Q: The target is uroporphyrin-III C-methyltransferase, with this sequence: MFKLKRIYEEPEEEDGYRVLVDRLWPRGVSKERANLDGWIKDIAPSNELRKWYNHELDKWPEFKTRYLNELNEKKDLLKQLKTMAKSHEKVTLLYSAKDEDHNNAVVLGELLNQPTKTVKTSISRIHGS

The starting minibinder is: GEEYDPSYYPEQYQELLREFVAERRAAGEPITRRALEEYLRILDGGSPEELRRIVRHTLDMMPEYREEFLADQ

Folding the sequences together gives this model.
């Protein structure tokens, strides 16, 4: 299934298939050190959503709702990730944010680890706004 | 690789600068280095010193955009 890890932590064999899901390449990390198997930057939150959020934790519930709505328009990318998980048994979603509990990879991982039918229904019922 | 600190992926920052300018023009808002630094801080993070270096380097690589920026930084 899908696991989460900060890209700044040392790569490990148990990470399996390593995929960066941020839009921007992390500062200070070489390609060799990142040891990525993939980079799907278009699955990351839009710049508009990130600017609106501005790391204001009070907005976290609405951020989740709005990012899930964006992901509903990116079903091909979600399918790509799910196919990787079938092929590789474990996929680790990499992210650069310091807040390990409130970031885009958390939202994405929760969505990907749900049954497919529940994904659509959950998005409809989860409003922060 | 290791060849890049904040400045060694210039294409990334060049794209962000273009987006920033386009957004500011569309909104009728001032185009300033301070505003670009904040735009980058929100999207990419970093210390004020680091962001000033990135903005200076990016504009040095894109002189056609320097004229878009107001001088009162």
């Amino acid at each position: 299934m899908f696991k989460l890890k900060r890209i700044y932590e040392e790569p490990e064999e148990e990470d399996g298939y390593r995929v960066l899901v941020d839009r921007l390449w992390p500062r200070g990390v070489s390609k060799e050190r990142a040891n990525l198997d993939g980079w799907i930057k278009d699955i990351a939150p839009s710049n508009e959503l990130r600017k609106w959020y501005n790391h204001e934790l009070d907005k976290w519930p609405e951020f989740k709702t709005r990012y899930l709505n964006e992901l509903n328009e990116k079903k091909d990318l979600l399918k790509q990730l799910k196919t990787m998980a079938k092929s590789h048994e474990k996929v680790t979603l990499l992210y650069s944010a310091k807040d390990e509990d409130h970031n885009n990879a958390v939202v994405l991982g929760e969505l990907l680890n749900q049954p497919t039918k529940t994904v659509k229904t959950s998005i409809s019922r989860i409003h922060g706004s | 690789g290791e060849e890049y600190d904040p400045s060694y992926y210039p294409e990334q920052y060049q794209e962000l600068l273009r987006e920033f300018v386009a957004e500011r023009r569309a909104a009728g808002e001032p185009i300033t280095r301070r505003a670009l630094e904040e735009y980058l801080r929100i999207l990419d993070g970093g210390s004020p010193e680091e962001l000033r270096r990135i903005v200076r380097h990016t504009l040095d690589m894109m002189p056609e955009y320097r004229e878009e920026f107001l001088a009162d930084q």

Every structure and every shift in binding here comes from prediction, not measurement.

Where does the binder variant with p.Ser7Gly, p.Tyr9Ile and p.Asp44Leu stand relative to the starting sequence?

A: Ahead in predicted binding, so it becomes the parent sequence. Leu44, in helix 2, gives up aspartate's salt bridge to target Arg27 but hydrogen-bonds to it through the backbone and stays against target Leu24. Ile9 replaces tyrosine against target Trp25. Gly7 grazes the target's 25–30 loop, where serine made no steady contact, and binder Asp5 and Pro6 now engage that loop. Glycine may allow a closer approach, though no change is isolated.

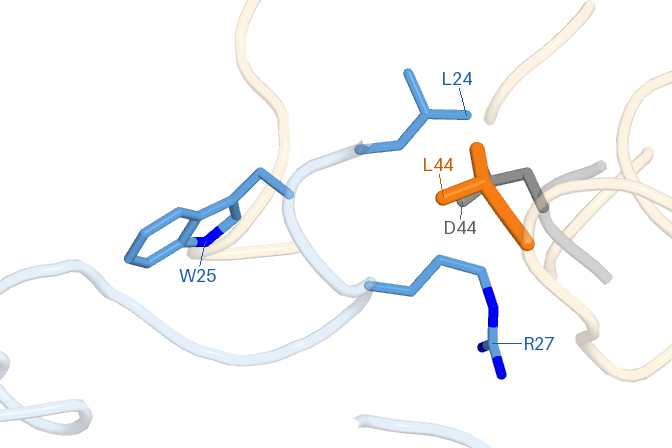
p.Asp44Leu beside target Leu24, Trp25 and Arg27, with the old side chain gray, the new one orange and target residues blue. In every panel, a dashed line is a polar contact in that particular model; only those that persist from model to model count as bonds in the text.

Q: Evaluate p.Asp5Asn with p.Gly7Ala: better binder, worse, or equivalent?

A: A much worse binder, as predicted. Asn5 loses aspartate's contact with target Arg27 and its hydrogen bond to the target Gly28 backbone. Binder Pro6 also leaves Gly28, and Ala7 brushes only that residue. Either the lost charge or the added methyl could be displacing the binder's loop.

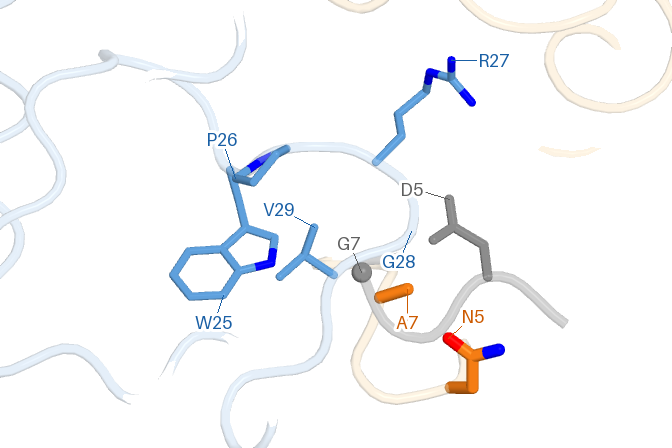
p.Gly7Ala and p.Asp5Asn near target residues Trp25 to Val29.

Q: How would you rate p.Tyr13Lys, p.Tyr39Lys and p.Leu43Arg together?

A: Very harmful, most likely, and the binder cannot be reliably placed. The tyrosines only skimmed target Arg27 and Lys51, but Leu43 nestled among target Leu24, Arg50 and Lys51. Three new positive charges facing a basic surface plausibly cause repulsion.

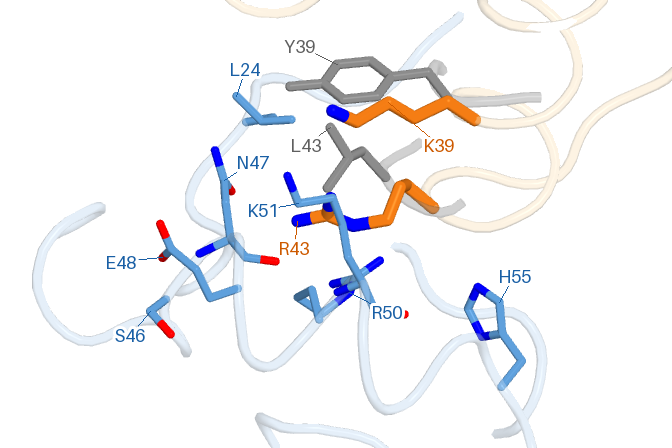
p.Leu43Arg and p.Tyr39Lys overlaid on the parent's pose, near target Leu24, Arg50 and Lys51.

Q: Where does p.Gly7Asp with p.Ile9Tyr stand against the parent sequence?

A: Far behind in the prediction. The restored Tyr9 reaches target Trp39 as well as Trp25, but Asp7 makes no lasting contact and binder Asp5 lets go of target Arg27 and Gly28. Extra aromatic contact seems not to make up for a loosened loop.

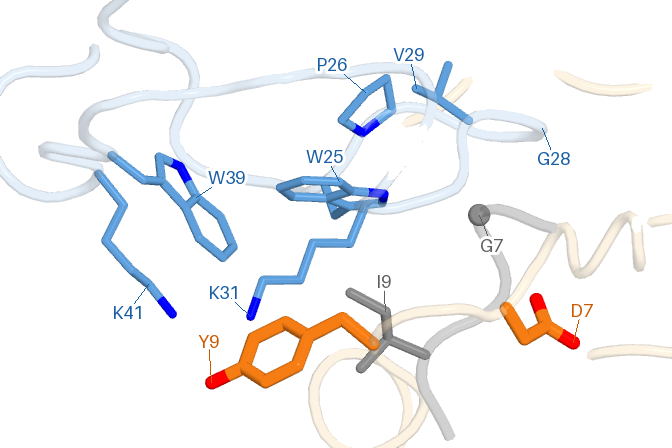
p.Ile9Tyr and p.Gly7Asp near target Trp25, Gly28 and Trp39.

Q: Is the variant with p.Gly7His, p.Ile42Glu and p.Leu43Ser better, worse or equivalent?

A: Predicted to be much worse, with no dependable docking. Ile42 lay against target Lys51 and Asn54, next to Leu43. Making both polar strips hydrophobic surface from helix 2, while histidine may crowd the target loop.

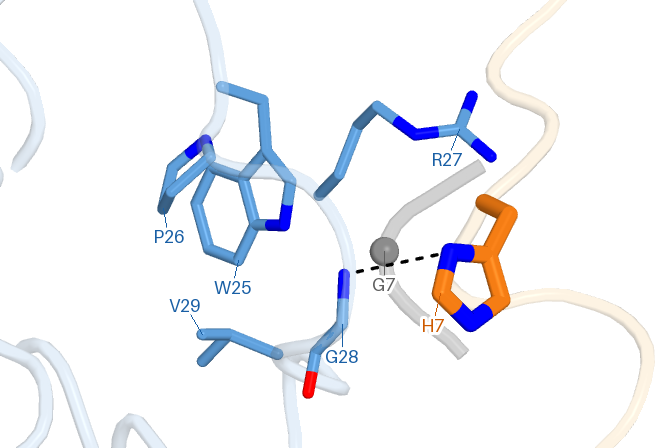
p.Gly7His beside target residues Trp25 to Val29.

Q: Rate p.Ile9Met plus p.Gln12Ile.

A: Strongly harmful, most likely, leaving the binding mode uncertain. Gln12, in helix 1, touched target Leu24 and Trp25 and hydrogen-bonded to the Trp25 backbone. Isoleucine's side chain cannot make that bond, and flexible methionine may fit Trp25 less snugly than Ile9.

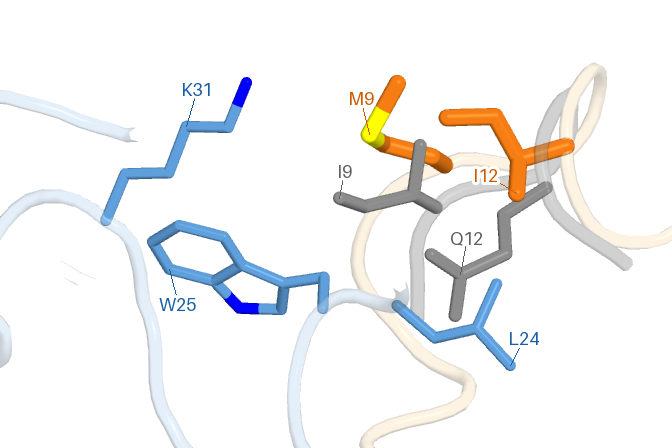
p.Gln12Ile and p.Ile9Met superimposed on the parent's pose, near target Leu24 and Trp25.

Q: How does the variant with p.Gly7Ser, p.Leu16Trp and p.Glu23Ser compare?

A: It is modelled far behind and finds no convincing position. In helix 1, Leu16 rested on target Leu24, where tryptophan may be too bulky. Ser23 cannot keep glutamate's salt bridge to target Lys51, and Ser7 reverses the loop's glycine.

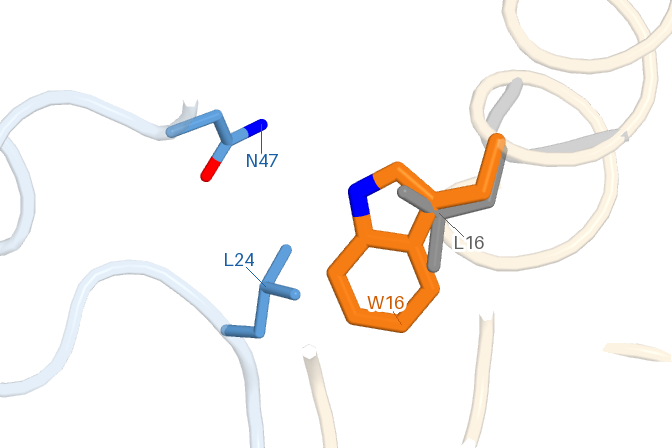
p.Leu16Trp laid onto the parent's pose, near target Leu24 and Asn47.

Q: Evaluate p.Gln12His with p.Ile42Gly.

A: A far worse binder by prediction, without a trustworthy arrangement. Histidine is polar but may not reproduce glutamine's reach to the target Trp25 backbone. Gly42 removes the side chain against target Lys51 and Asn54 and could destabilize helix 2.

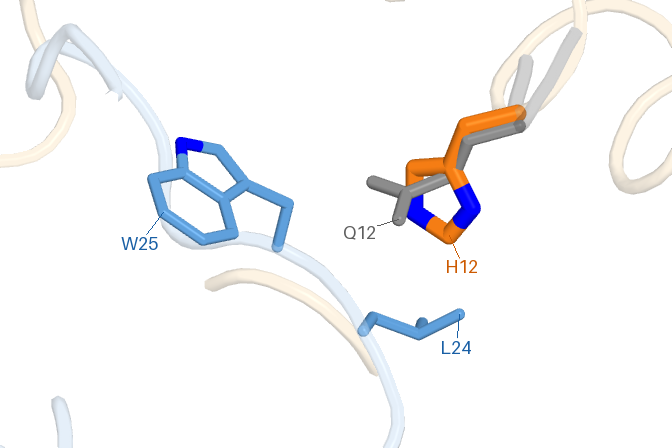
p.Gln12His overlaid on the parent's pose, beside target Leu24 and Trp25.

Q: What is your rating of p.Asp5Glu, p.Gln12Arg and p.Glu50Arg?

A: Most likely very harmful, and the complex is poorly defined. Binder Glu50, in helix 3, formed a salt bridge with target Arg27, which arginine would repel. The other changes lengthen both side chains that hydrogen-bonded to the target loop's backbone.

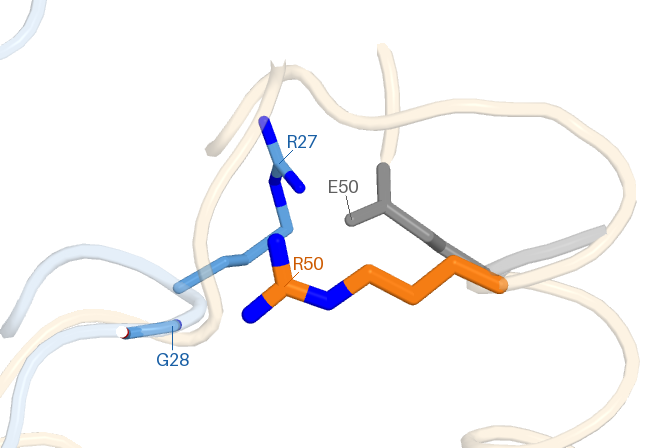
p.Glu50Arg superimposed on the parent's pose, near target Arg27 and Gly28.

Q: Where do p.Pro6Tyr, p.Tyr39Trp and p.Leu44Asp leave the binder?

A: Far behind the parent sequence in predicted binding. Asp44 regains its salt bridge to target Arg27, binder Tyr13 hydrogen-bonds to that arginine, and binder Trp39 leans on target Lys51. However, Tyr6 only grazes target Gly28, where proline sat against Gly28 and Ser30. Binder Asp5 loses its contacts, and Leu43 leaves target Leu24. Those losses apparently outweigh the gains.

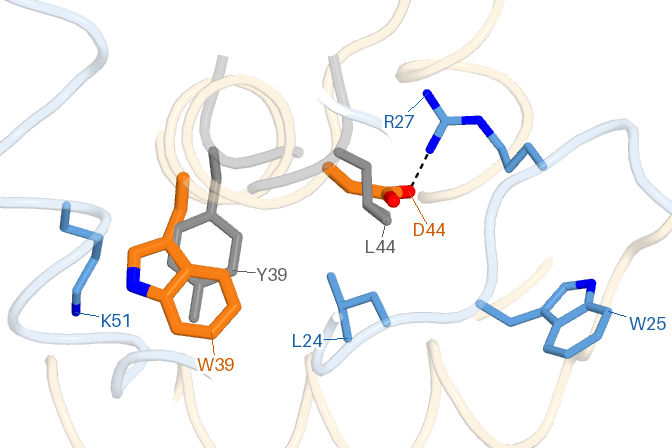
p.Leu44Asp and p.Tyr39Trp with target Leu24, Arg27 and Lys51.

Q: Better, worse or equivalent: p.Leu43Tyr with p.Leu44Phe?

A: Much worse, the prediction says, with no credible placement. Both leucines touched target Leu24, with Leu44 also against target Arg27. The pair of rings may be too large or rigid for that space.

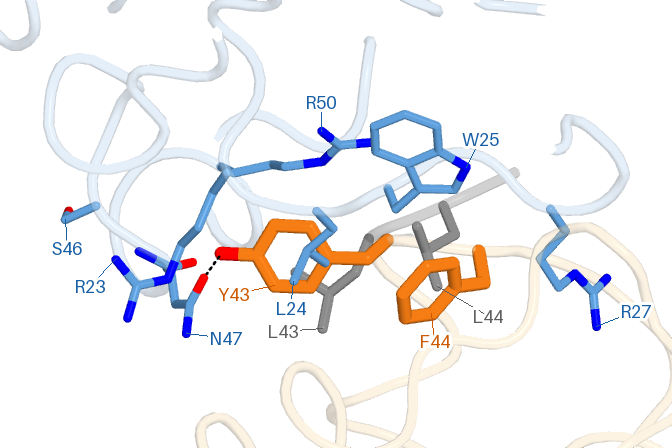
p.Leu43Tyr and p.Leu44Phe near target Leu24, Arg27 and Arg50.

Q: Rate the combination of p.Ile9Val, p.Tyr13Gly and p.Leu44His.

A: Severely harmful, most likely, and the docking is unresolved. Valine offers target Trp25 less surface, glycine may weaken helix 1, and histidine puts a polar ring beside target Leu24 and Arg27. Their contributions cannot be separated.

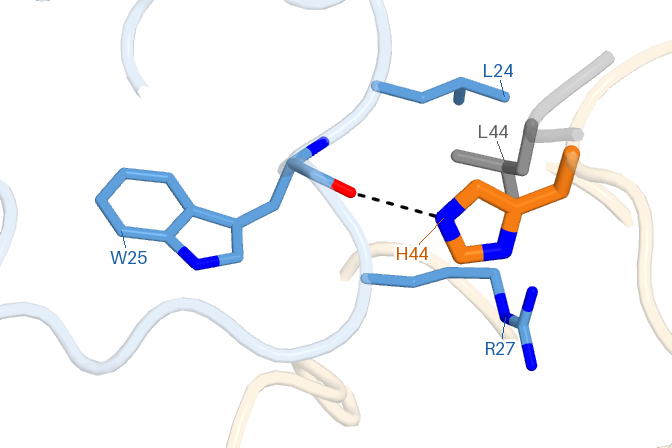
p.Leu44His beside target Leu24, Trp25 and Arg27.

Q: Where does p.Tyr39Asp with p.Arg66Lys stand?

A: Far ahead in predicted binding, and both changes enter the parent sequence. Where tyrosine skimmed target Lys51, Asp39 sits against it and forms a salt bridge. Binder Pro6 adds contact with target Val29, although Leu44 and Gly45 lose their backbone hydrogen bonds to target Arg27. Position 66, in helix 4, has no steady target contact before or after, so the new charge pair is the likelier cause, though it is not tested alone.

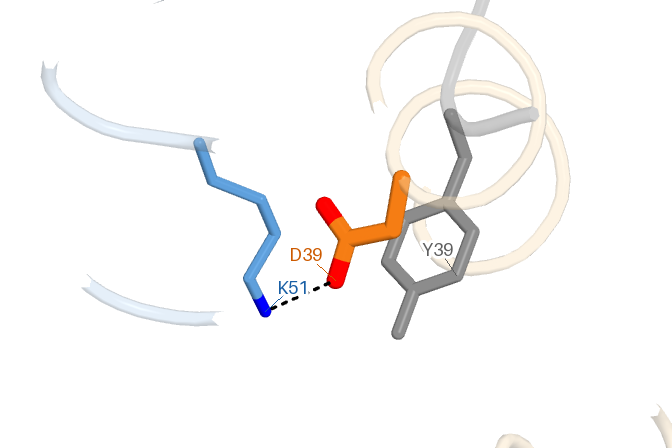
p.Tyr39Asp beside target Lys51.

Q: Evaluate p.Gln12Val, p.Leu16Met and p.Gly45Asp.

A: A much worse predicted binder, with no settled position. Valine removes the side-chain hydrogen bond to target Trp25, and methionine reshapes the contact with target Leu24. Aspartate might suit nearby target Arg27, but the loop after helix 2 may need glycine's flexibility.

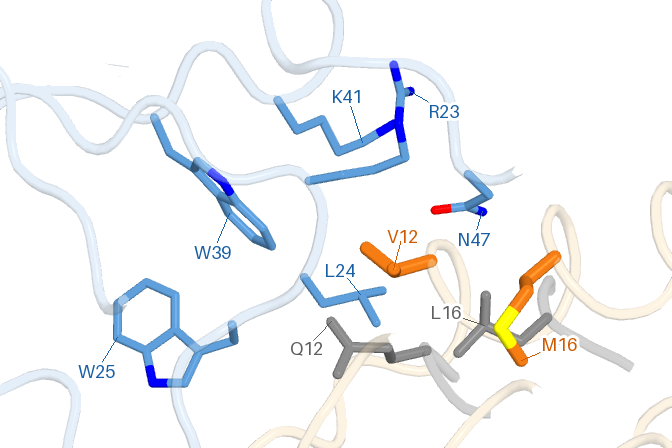
p.Gln12Val and p.Leu16Met near target Leu24, Trp25 and Asn47.

Q: How do you rate p.Asp39Arg with p.Glu50Val?

A: Very harmful, most likely, and no reliable complex emerges. The salt bridges to target Lys51 and Arg27 both lose their acid, and Arg39 brings a like charge to Lys51, plausibly repelling it.

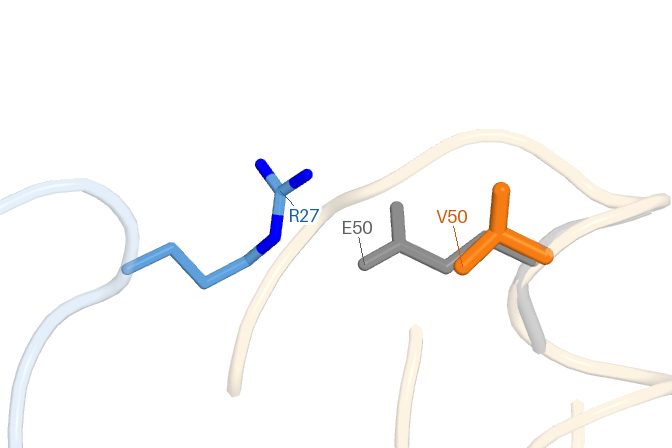
p.Glu50Val laid onto the parent's pose, beside target Arg27.

Q: How does the variant with p.Asp5Glu, p.Ile9Lys and p.Leu16Arg compare?

A: It falls far behind in the prediction, its placement uncertain. Charged side chains replace the hydrophobic partners of target Trp25 and Leu24, probably a poor match, and Glu5 may overshoot aspartate's bond to target Gly28.

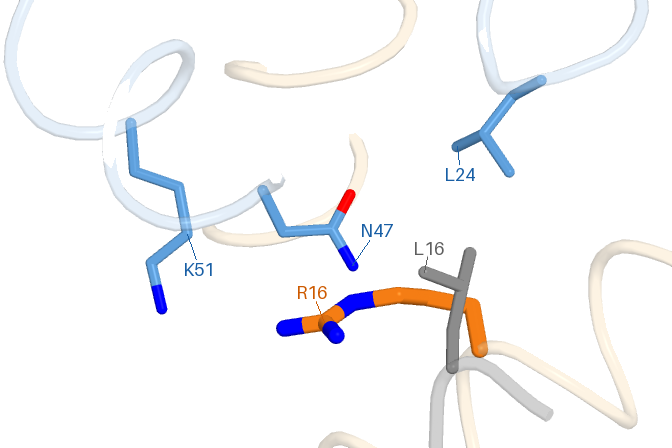
p.Leu16Arg near target Leu24, Asn47 and Lys51.

Q: Is p.Glu23Asp with p.Glu50Asn better, worse or equivalent?

A: About equivalent in predicted binding, so the parent sequence stays. The shorter side chains lose the salt bridges to target Lys51 and Arg27. Those bridges seem dispensable, perhaps because binder Asp39 and Asp5 lie by the same residues. That points toward Arg39 as the larger problem in the earlier pairing with Val50.

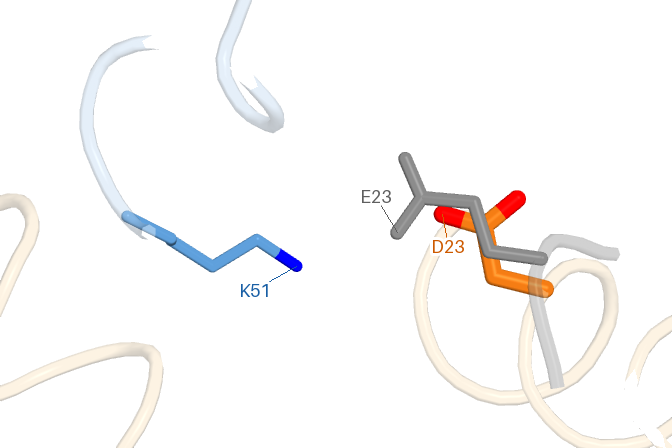
p.Glu23Asp near target Lys51.

Q: Rate p.Ile9Pro together with p.Leu70Pro.

A: Strongly harmful, most likely. Pro9 keeps target Trp25 and adds target Trp39, while binder Tyr8 gains contacts with target Trp25 and Lys31. But binder Asp5 loses its hydrogen bond to target Gly28, and Pro6 leaves target Gly28 and Val29. Proline may redirect the binder's loop. Position 70 has no steady target contact either way, though a folding effect is possible.

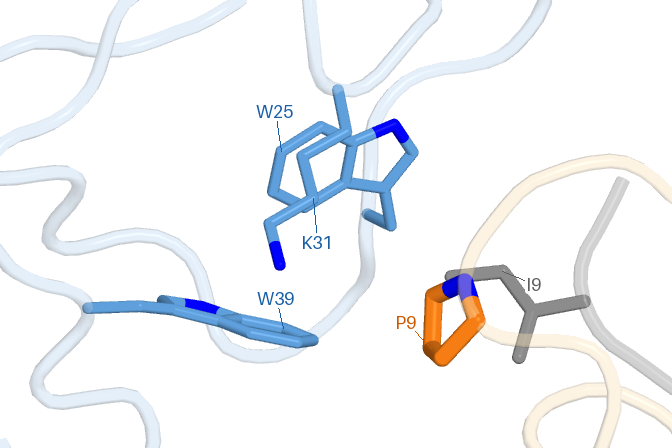
p.Ile9Pro with target Trp25, Lys31 and Trp39.

Q: Where does the variant with p.Asp5Leu, p.Glu23Tyr and p.Gly46Leu stand?

A: Far behind, by prediction, and it cannot be docked with confidence. Leu5 has no side-chain hydrogen bond to offer target Gly28, and Leu46 may strain a loop that grazed target Arg27. Tyr23 forfeits a seemingly dispensable salt bridge, though its bulk could matter.

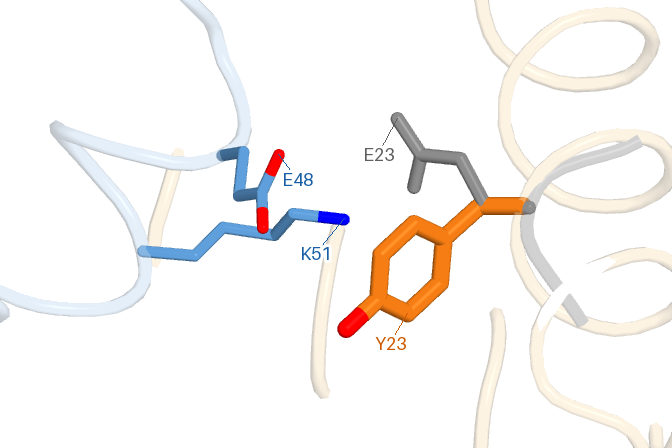
p.Glu23Tyr overlaid on the parent's pose, near target Glu48 and Lys51.

Q: Which design is best overall?

A: The one carrying p.Ser7Gly, p.Tyr9Ile, p.Tyr39Asp, p.Asp44Leu and p.Arg66Lys. It is predicted to bind far better than the start, with a confidently modelled interface.

Its sequence is: GEEYDPGYIPEQYQELLREFVAERRAAGEPITRRALEEDLRILLGGSPEELRRIVRHTLDMMPEYKEEFLADQ

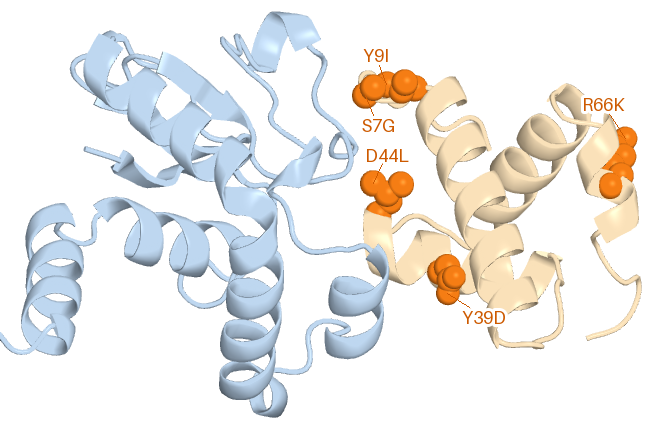
The final complex, with the target pale blue, the binder pale orange and side chains that differ from the start as orange spheres.

Q: What does this target want from a binder?

A: The predictions favor a close fit along the target's 24–30 loop: binder Asp5 bonding to the Gly28 backbone, Pro6 and Gly7 lying alongside, Ile9 against Trp25, and Gln12 bonding to the Trp25 backbone. They favor aliphatic side chains at binder positions 16, 43 and 44 around target Leu24, and at 42 against target Lys51 and Asn54. An acid at binder position 39 suits target Lys51, whereas the salt bridges from binder Glu23 and Glu50 appear optional. Binder Glu15 and Glu19 also meet target Lys41 and Asn47, but are never varied.

Since changes always come in groups, these preferences are inferences. The predictions argue against positive charges facing target Arg27, Arg50 or Lys51, against bulky or polar replacements in the aliphatic cluster, and against gaining contacts at the cost of the hold that binder Asp5 and Pro6 have on the target loop.